# Mutating a minibinder against SecA

The target was preprotein translocase subunit SecA from Bacteroidota, possibly a single domain of it.

Target sequence: MLENSCYCCSGKAFEICCQPFLRGNRTPLIPEELMRSRYTAYVLANVDYLLETTLPSKRELYSRREIERWAKNSHWQKLEIIETEENIVMFKAYYRDKKLRPFVHYERSVFEQQEGKWYYADGTIIE

Starting binder: SRRAVVREVLRQLKDPEFYHVFRAARMLLRAGASEEEIEAEIRDNLSDFFPDDELDELVEAWLEVVEAMN

In silico complex, binder last:
Amino acid sequence: MLENSCYCCSGKAFEICCQPFLRGNRTPLIPEELMRSRYTAYVLANVDYLLETTLPSKRELYSRREIERWAKNSHWQKLEIIETEENIVMFKAYYRDKKLRPFVHYERSVFEQQEGKWYYADGTIIE
Amino acid sequence: SRRAVVREVLRQLKDPEFYHVFRAARMLLRAGASEEEIEAEIRDNLSDFFPDDELDELVEAWLEVVEAMN
């Protein structure tokens, strides 16, 4: 196996970084781990994982079709974690759109722990 | 009403896929593109979500928001 870097830009190999989370073999222990695995899920258009890791009470606010469209119409290039503090992760996701024009998605994401598992609860787009 | 449509645009901007429409339109505005070009960009992105008979008013409101928030 020559797979080297995880899609999430952690510098770790995929199979010891995000893959175990995506396969359900391990559960993220901190918000940053969850954020990285969710970014990788966007790269792979794994909508099931994105919904499963969203706070259960808030899943109804999200459209499977819209999530899939956002994931597939974006050419994801890089994830940069800007800051982590308690249950907050601030990050930049660098992407190109369908016309290959470059953009940055800057977000302050809030995570909540429920029954020992971390979930994505909310996000504020910065700028 | 126009105010109601503008409020809808502002609500849409909370979603990443719609916020991308704003980013693309703003990029064209800052590059000096004509309003016709910017409206075409907005319409092209929104046509996946809305039927044609809703697009004219929505595109105009989107352009207004893009120009105001640029």

All structures and outcomes here were computed, so they are predictions rather than measurements of binding.

## Pro16Val + Phe49Asp

In the predictions, Pro16Val + Phe49Asp fell far below the starting design, the first baseline. Pro16, at the start of binder helix 2, had rested against target Trp70 and His105, and Phe49 in helix 3 against target Arg69. The mutant could not be placed reliably. Losing either ring could have removed useful packing.

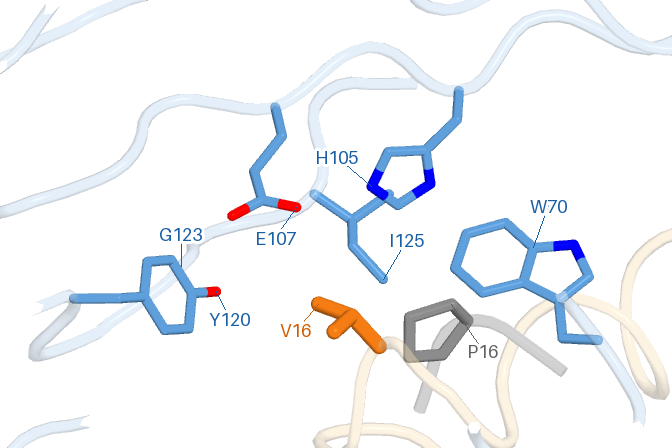
Pro16Val near target Trp70 and His105, with the old side chain gray, the new one orange and target residues blue. Throughout, dashed lines are the polar contacts of just the one model drawn; some don't hold up in repeat predictions, and the text doesn't count them.

## Glu41Asp

Once Glu41Asp was made, the predicted interaction strengthened, and this mutant became the baseline. Glu41 in helix 3 had formed salt bridges with target Lys99 and Arg101 but lay close to target Asp97. The shorter aspartate kept both bridges without that like-charge approach, which probably explains the gain. Binder Ala24 also met target Phe103, while binder Arg23 lost its packing against target His105 and its hydrogen bond to the target Val104 backbone.

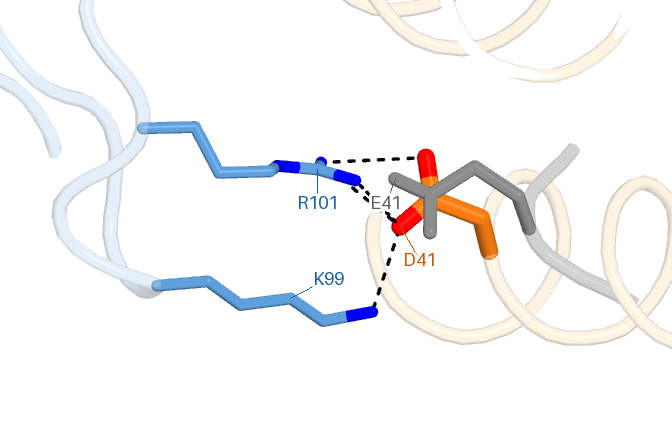
Glu41Asp with target Lys99 and Arg101.

## Arg23Gln + Met27Arg

Arg23Gln + Met27Arg was predicted to make the binder far weaker than the baseline. In helix 2, Arg23 had hydrogen-bonded to target Tyr95 and His105 and lain against target Phe103, while Met27 covered target Arg101 and Phe103. No convincing complex emerged. Glutamine gave up reach and charge, and the new arginine may have been repelled by target Arg101.

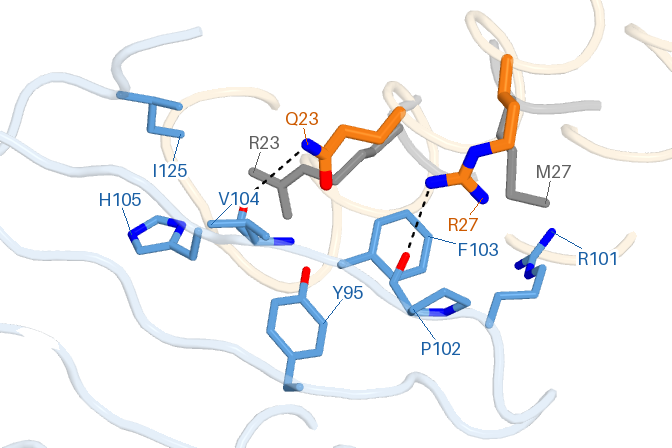
Arg23Gln + Met27Arg with target Tyr95, Arg101, Phe103 and His105.

## Lys14Met + Ala24Leu + Asp44Glu

The Lys14Met + Ala24Leu + Asp44Glu mutant was expected to bind far less well than the baseline. Binder Lys14 had only grazed target Ile125, Ala24 sat against target Phe103, and Asp44 made a backbone hydrogen bond to target Lys98. The mutant's position was uncertain. Leucine may have been too large for the space beside Phe103, though it was not tested alone.

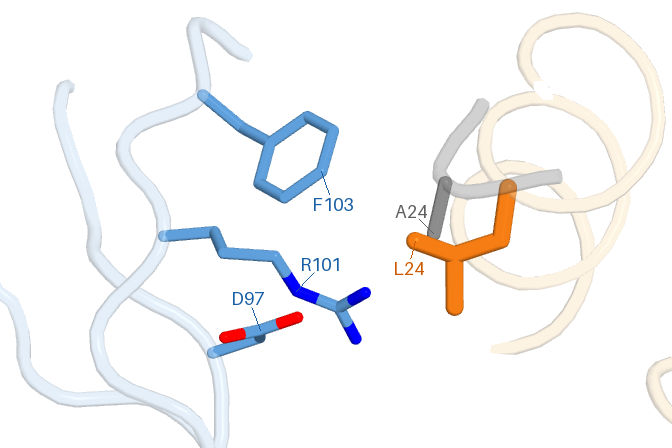
Ala24Leu with target Asp97, Arg101 and Phe103.

## Tyr19Pro + Arg23Ala + Met27Pro

Tyr19Pro + Arg23Ala + Met27Pro amounted to a large downgrade in predicted binding. Binder Tyr19 had lain across target Ile125 and Glu127, hydrogen-bonding to the latter. Its side chain went along with those of Arg23 and Met27, and no reliable binding mode remained. Proline cannot donate a backbone hydrogen bond, so two of them probably also disrupted helix 2.

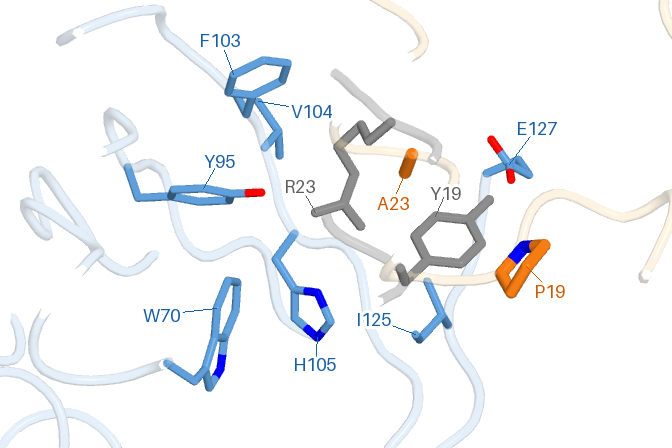
Arg23Ala and Tyr19Pro, laid onto the baseline pose, with target Tyr95, Phe103, Ile125 and Glu127.

## Leu13Tyr + Asp15Ser

Leu13Tyr + Asp15Ser underperformed the baseline in the predictions. Leu13 in helix 1 had brushed target Ile125, whereas tyrosine made no lasting contact. Serine removed the loop residue Asp15's charge from beside target Glu66 and lightly touched Ile125. Binder Arg11 gained a salt bridge to Glu66, and binder Glu17 no longer crowded that acid. These changes looked favorable, so the contacts did not explain the loss.

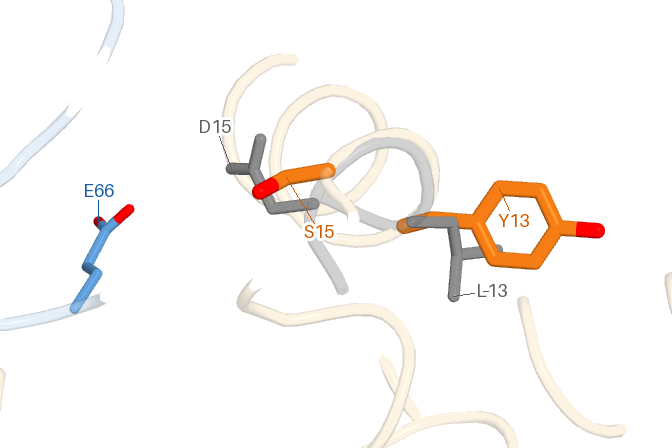
Asp15Ser and Leu13Tyr with target Glu66.

## Phe18Tyr + Arg23Ser + Asp44Trp

With Phe18Tyr + Arg23Ser + Asp44Trp in place, the modelled interaction was severely undermined, and the binder had no well-defined position. Binder Phe18 had made only glancing contact with target Glu66. Serine was probably too short to replace Arg23's contacts with target Tyr95, Phe103 and His105, and tryptophan put bulk where an acid had adjoined target Lys98.

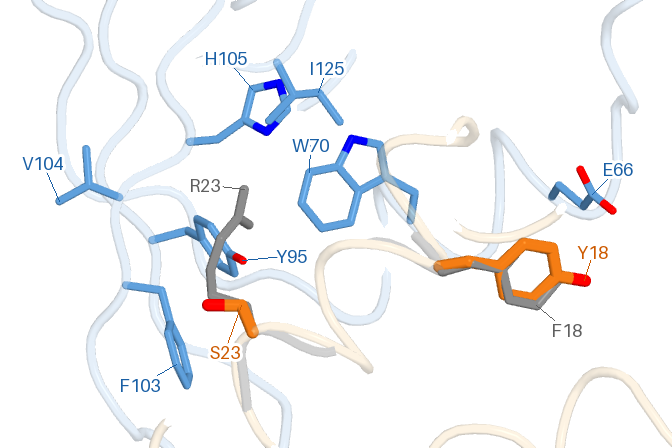
Arg23Ser and Phe18Tyr, laid onto the baseline pose, with target Glu66, Tyr95, Phe103 and His105.

## Met27Asp

Met27Asp was predicted to render the binder much less potent than the baseline. Methionine had packed against target Arg101 and Phe103, but aspartate hardly reached Phe103 and formed no salt bridge with Arg101. Binder Arg23 also traded its hydrogen bond to target His105 for one to the target Val104 backbone. This single mutation suggested that position 27 needed a long nonpolar side chain, despite the positive charge nearby.

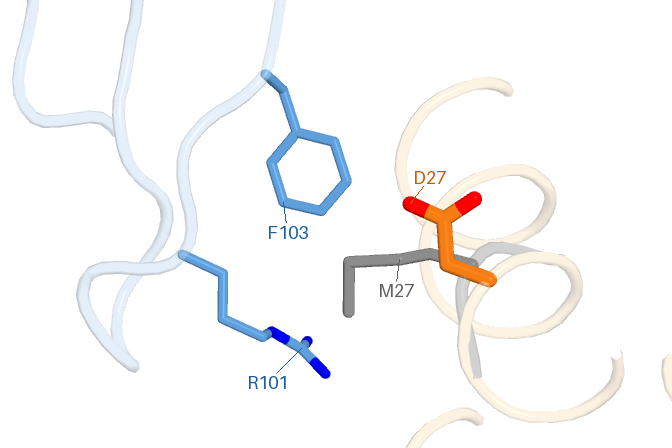
Met27Asp with target Arg101 and Phe103.

## Glu17Gln + Asp41Gln

Glu17Gln + Asp41Gln was expected to leave the binder far less able to bind, and gave no dependable complex. Binder Glu17 had lain against target Trp70 and Glu66, so neutralizing it should have eased a repulsion. Glutamine at binder position 41, however, could not form salt bridges with target Lys99 and Arg101, which seemed the likelier cause.

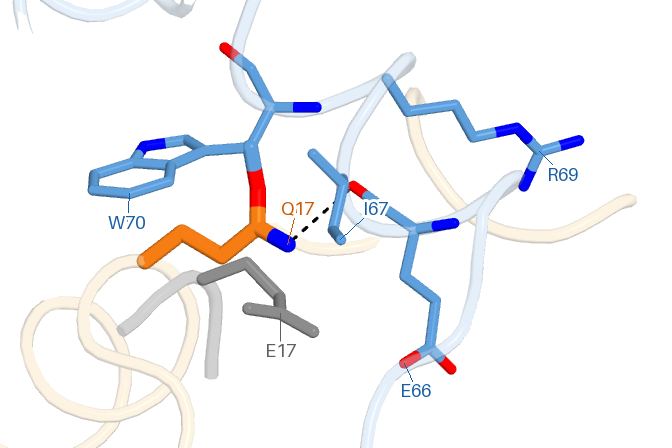
Glu17Gln with target Glu66, Arg69 and Trp70.

## Pro16Leu + Arg23Gln

Pro16Leu + Arg23Gln was a steep step down in computed binding. Both binder residues had contacted target His105, with Pro16 also against target Trp70 and Arg23 reaching target Tyr95 and Phe103. The mutant found no clear placement, perhaps because two neighboring supports on this aromatic surface were disturbed at once.

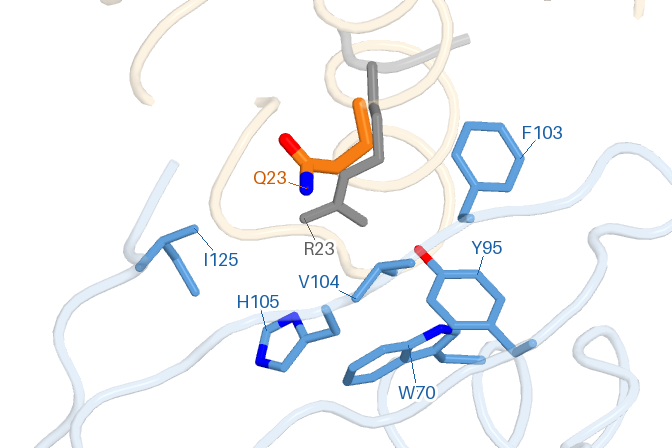
Arg23Gln with target Tyr95, Phe103 and His105.

## Pro16Tyr + Ala24Gln + Asp41Trp

Pro16Tyr + Ala24Gln + Asp41Trp stood far behind the baseline in predicted binding, with no trustworthy pose. Larger side chains replaced the compact binder residues against target Trp70 and Phe103, and tryptophan removed the charge that had paired with target Lys99 and Arg101. Crowding, lost salt bridges or both could have been responsible.

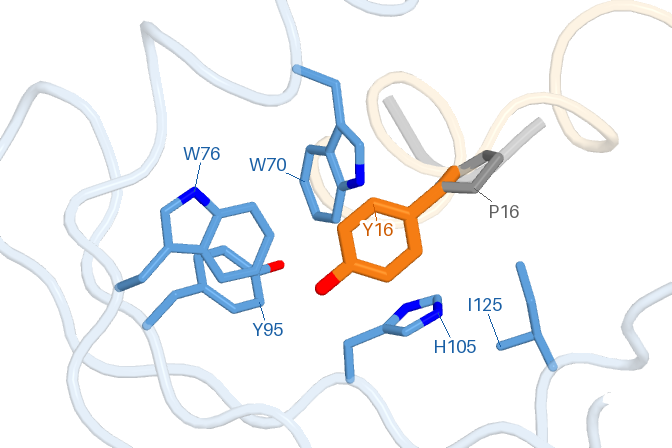
Pro16Tyr, laid onto the baseline pose, with target Trp70, His105 and Ile125.

## Arg26Asn + Leu28Phe + Asp41Phe

After Arg26Asn + Leu28Phe + Asp41Phe, the predicted interaction was greatly weakened. Arg26 in helix 2 had formed a salt bridge with target Glu127, while binder Leu28 only skimmed target Arg101. The mutant could not be docked with confidence. Neutralizing both Arg26 and Asp41 probably cost it charge pairs on two sides of the interface.

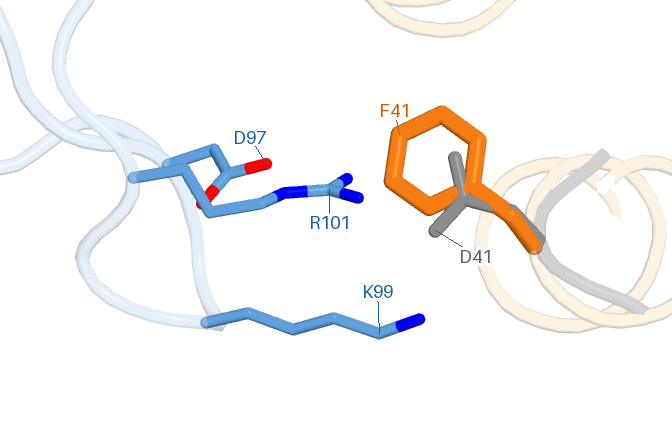
Asp41Phe, laid onto the baseline pose, with target Asp97, Lys99 and Arg101.

## Ile42Leu

Ile42Leu left the binder about as potent as the baseline in the predictions and was not kept. Neither side chain at this helix 3 position made persistent contact with the target, and the binder apparently tolerated one hydrophobic isomer in place of the other.

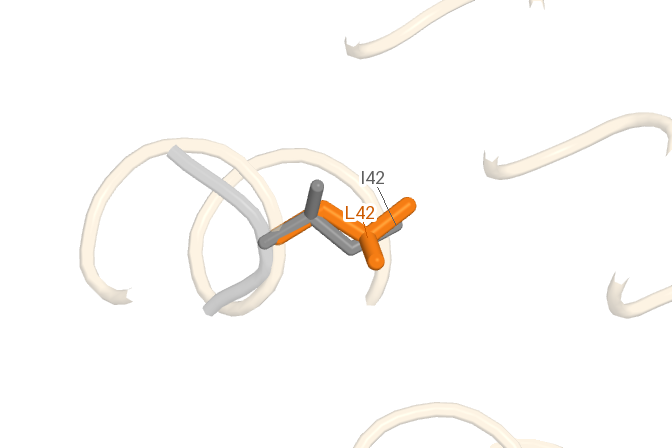
Ile42Leu, with no target residue close enough to be drawn.

## Leu13Phe + Arg23Met + Leu28Val

The Leu13Phe + Arg23Met + Leu28Val mutant was expected to bind much more poorly than the baseline, and its placement was unresolved. The two binder leucines had been marginal contacts of target Ile125 and Arg101, though they may have supported the fold. Methionine kept much of Arg23's length but lacked its charge and hydrogen-bond donors, hinting that packing against target Phe103 was not enough.

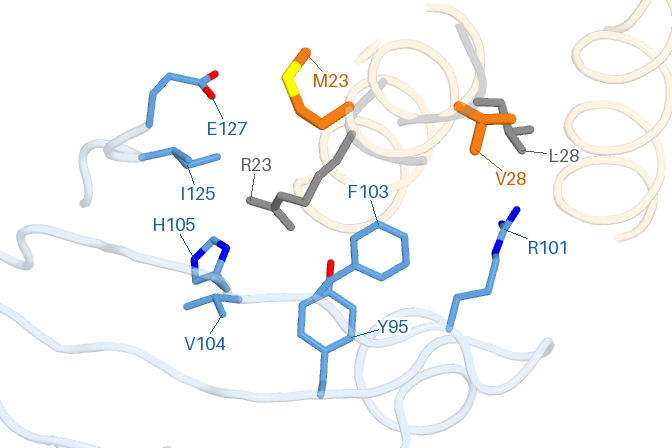
Arg23Met and Leu28Val, laid onto the baseline pose, with target Tyr95, Arg101, Phe103 and His105.

## Arg3Glu + Glu17Pro + Arg23Lys

Arg3Glu + Glu17Pro + Arg23Lys was an upgrade to predicted binding and became the baseline, with Asp41 retained. Binder position 3 had no stable target contact before or after. Pro17 kept the packing against target Trp70 while removing an acid from beside target Glu66, and it sat in the first turn of helix 2, where proline is usually tolerated.

Lys23 gave up arginine's hydrogen bonds to target Tyr95 and His105, but stayed against target Phe103 and bonded to the target Val104 backbone. Binder Pro16 also gained contact with target Ile125, while binder Asp48 lost its packing against target Arg69. Relief of repulsion was a plausible contributor, but no mutation could be credited individually.

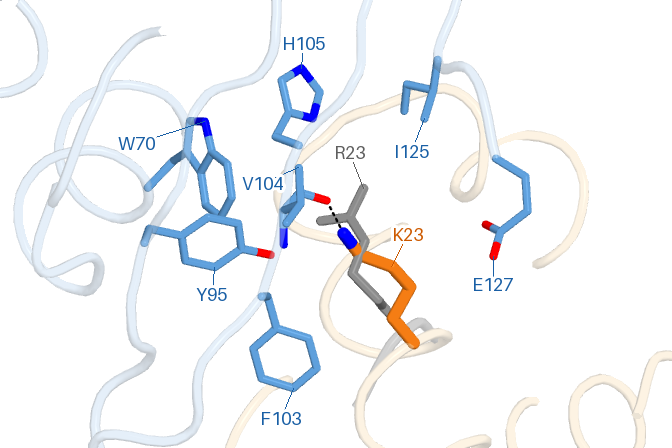
Arg23Lys with target Tyr95, Phe103, Val104 and His105.

## Gln12Asn + Phe49Tyr

Gln12Asn + Phe49Tyr outperformed that baseline in the predictions and replaced it. Neither residue at binder position 12 held a contact with the target. Tyr49 packed against target Glu66 and Arg69 just as phenylalanine had. A hydroxyl might suit such polar surroundings, but no new hydrogen bond appeared, and the contacts did not say which mutation helped.

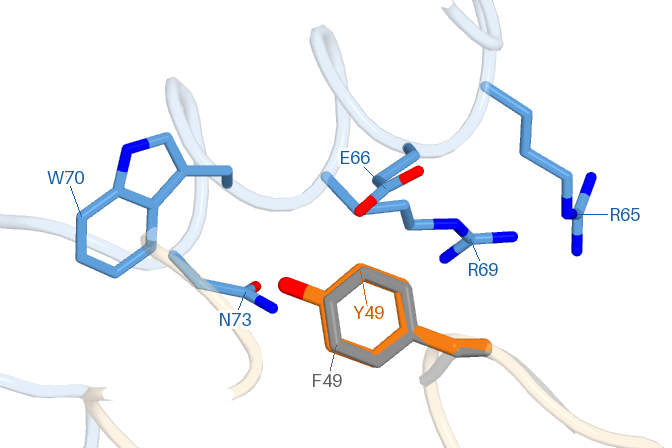
Phe49Tyr with target Glu66, Arg69 and Asn73.

## Tyr19Leu

Once Tyr19Leu was made, the predicted interaction weakened, so the baseline stood. Leucine still packed against target Ile125 but lost both the packing and the hydrogen bond to target Glu127. Binder Pro16 also lost touch with Ile125. Tyrosine apparently suited this spot because it offered a ring to the nonpolar residue and a hydroxyl to the acid.

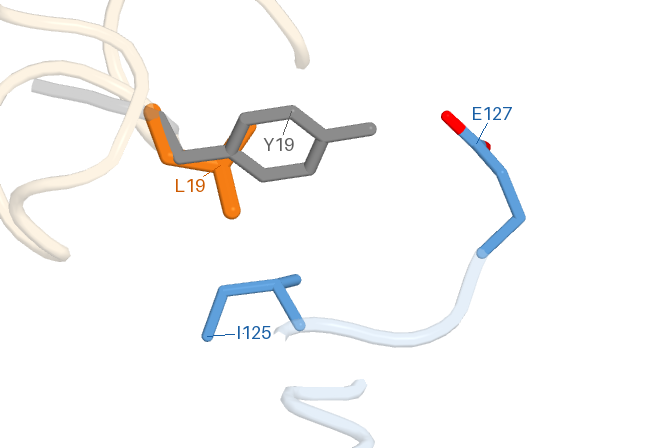
Tyr19Leu with target Ile125 and Glu127.

## What this target wants from a binder

The best design carried Arg3Glu + Gln12Asn + Glu17Pro + Arg23Lys + Glu41Asp + Phe49Tyr. It had a confidently modelled interface and was predicted to bind far better than the start.

Final binder: SREAVVREVLRNLKDPPFYHVFKAARMLLRAGASEEEIEADIRDNLSDYFPDDELDELVEAWLEVVEAMN

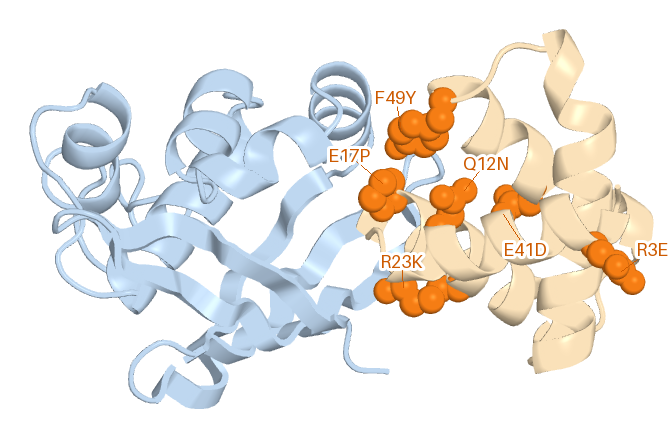
The final complex, with the target pale blue, the binder pale orange and the mutated side chains as orange spheres.

The predictions favored an intact helix 2 laid across the target's aromatic surface. Binder Pro16 and Pro17 sat against target Trp70, and His20, which was never mutated, hydrogen-bonded to target Tyr95 and Asp97. Target Phe103 was covered by a long basic residue at binder position 23, a small one at 24 and a long nonpolar one at 27. Binder Tyr19 spanned target Ile125 and Glu127, with binder Arg26 pairing with the latter.

On helix 3, the predictions favored a short acid at position 41 for target Lys99 and Arg101. Binder Asp44 and Asp48 paired with target Lys98, and an aromatic ring at 49 lay against target Glu66 and Arg69.

The clearest things to avoid, each tested alone, were aspartate at binder position 27 and leucine at 19. Every mutant that neutralized position 23 or 41, replaced Pro16 or enlarged Ala24 also fared far worse in the predictions, although always alongside other mutations.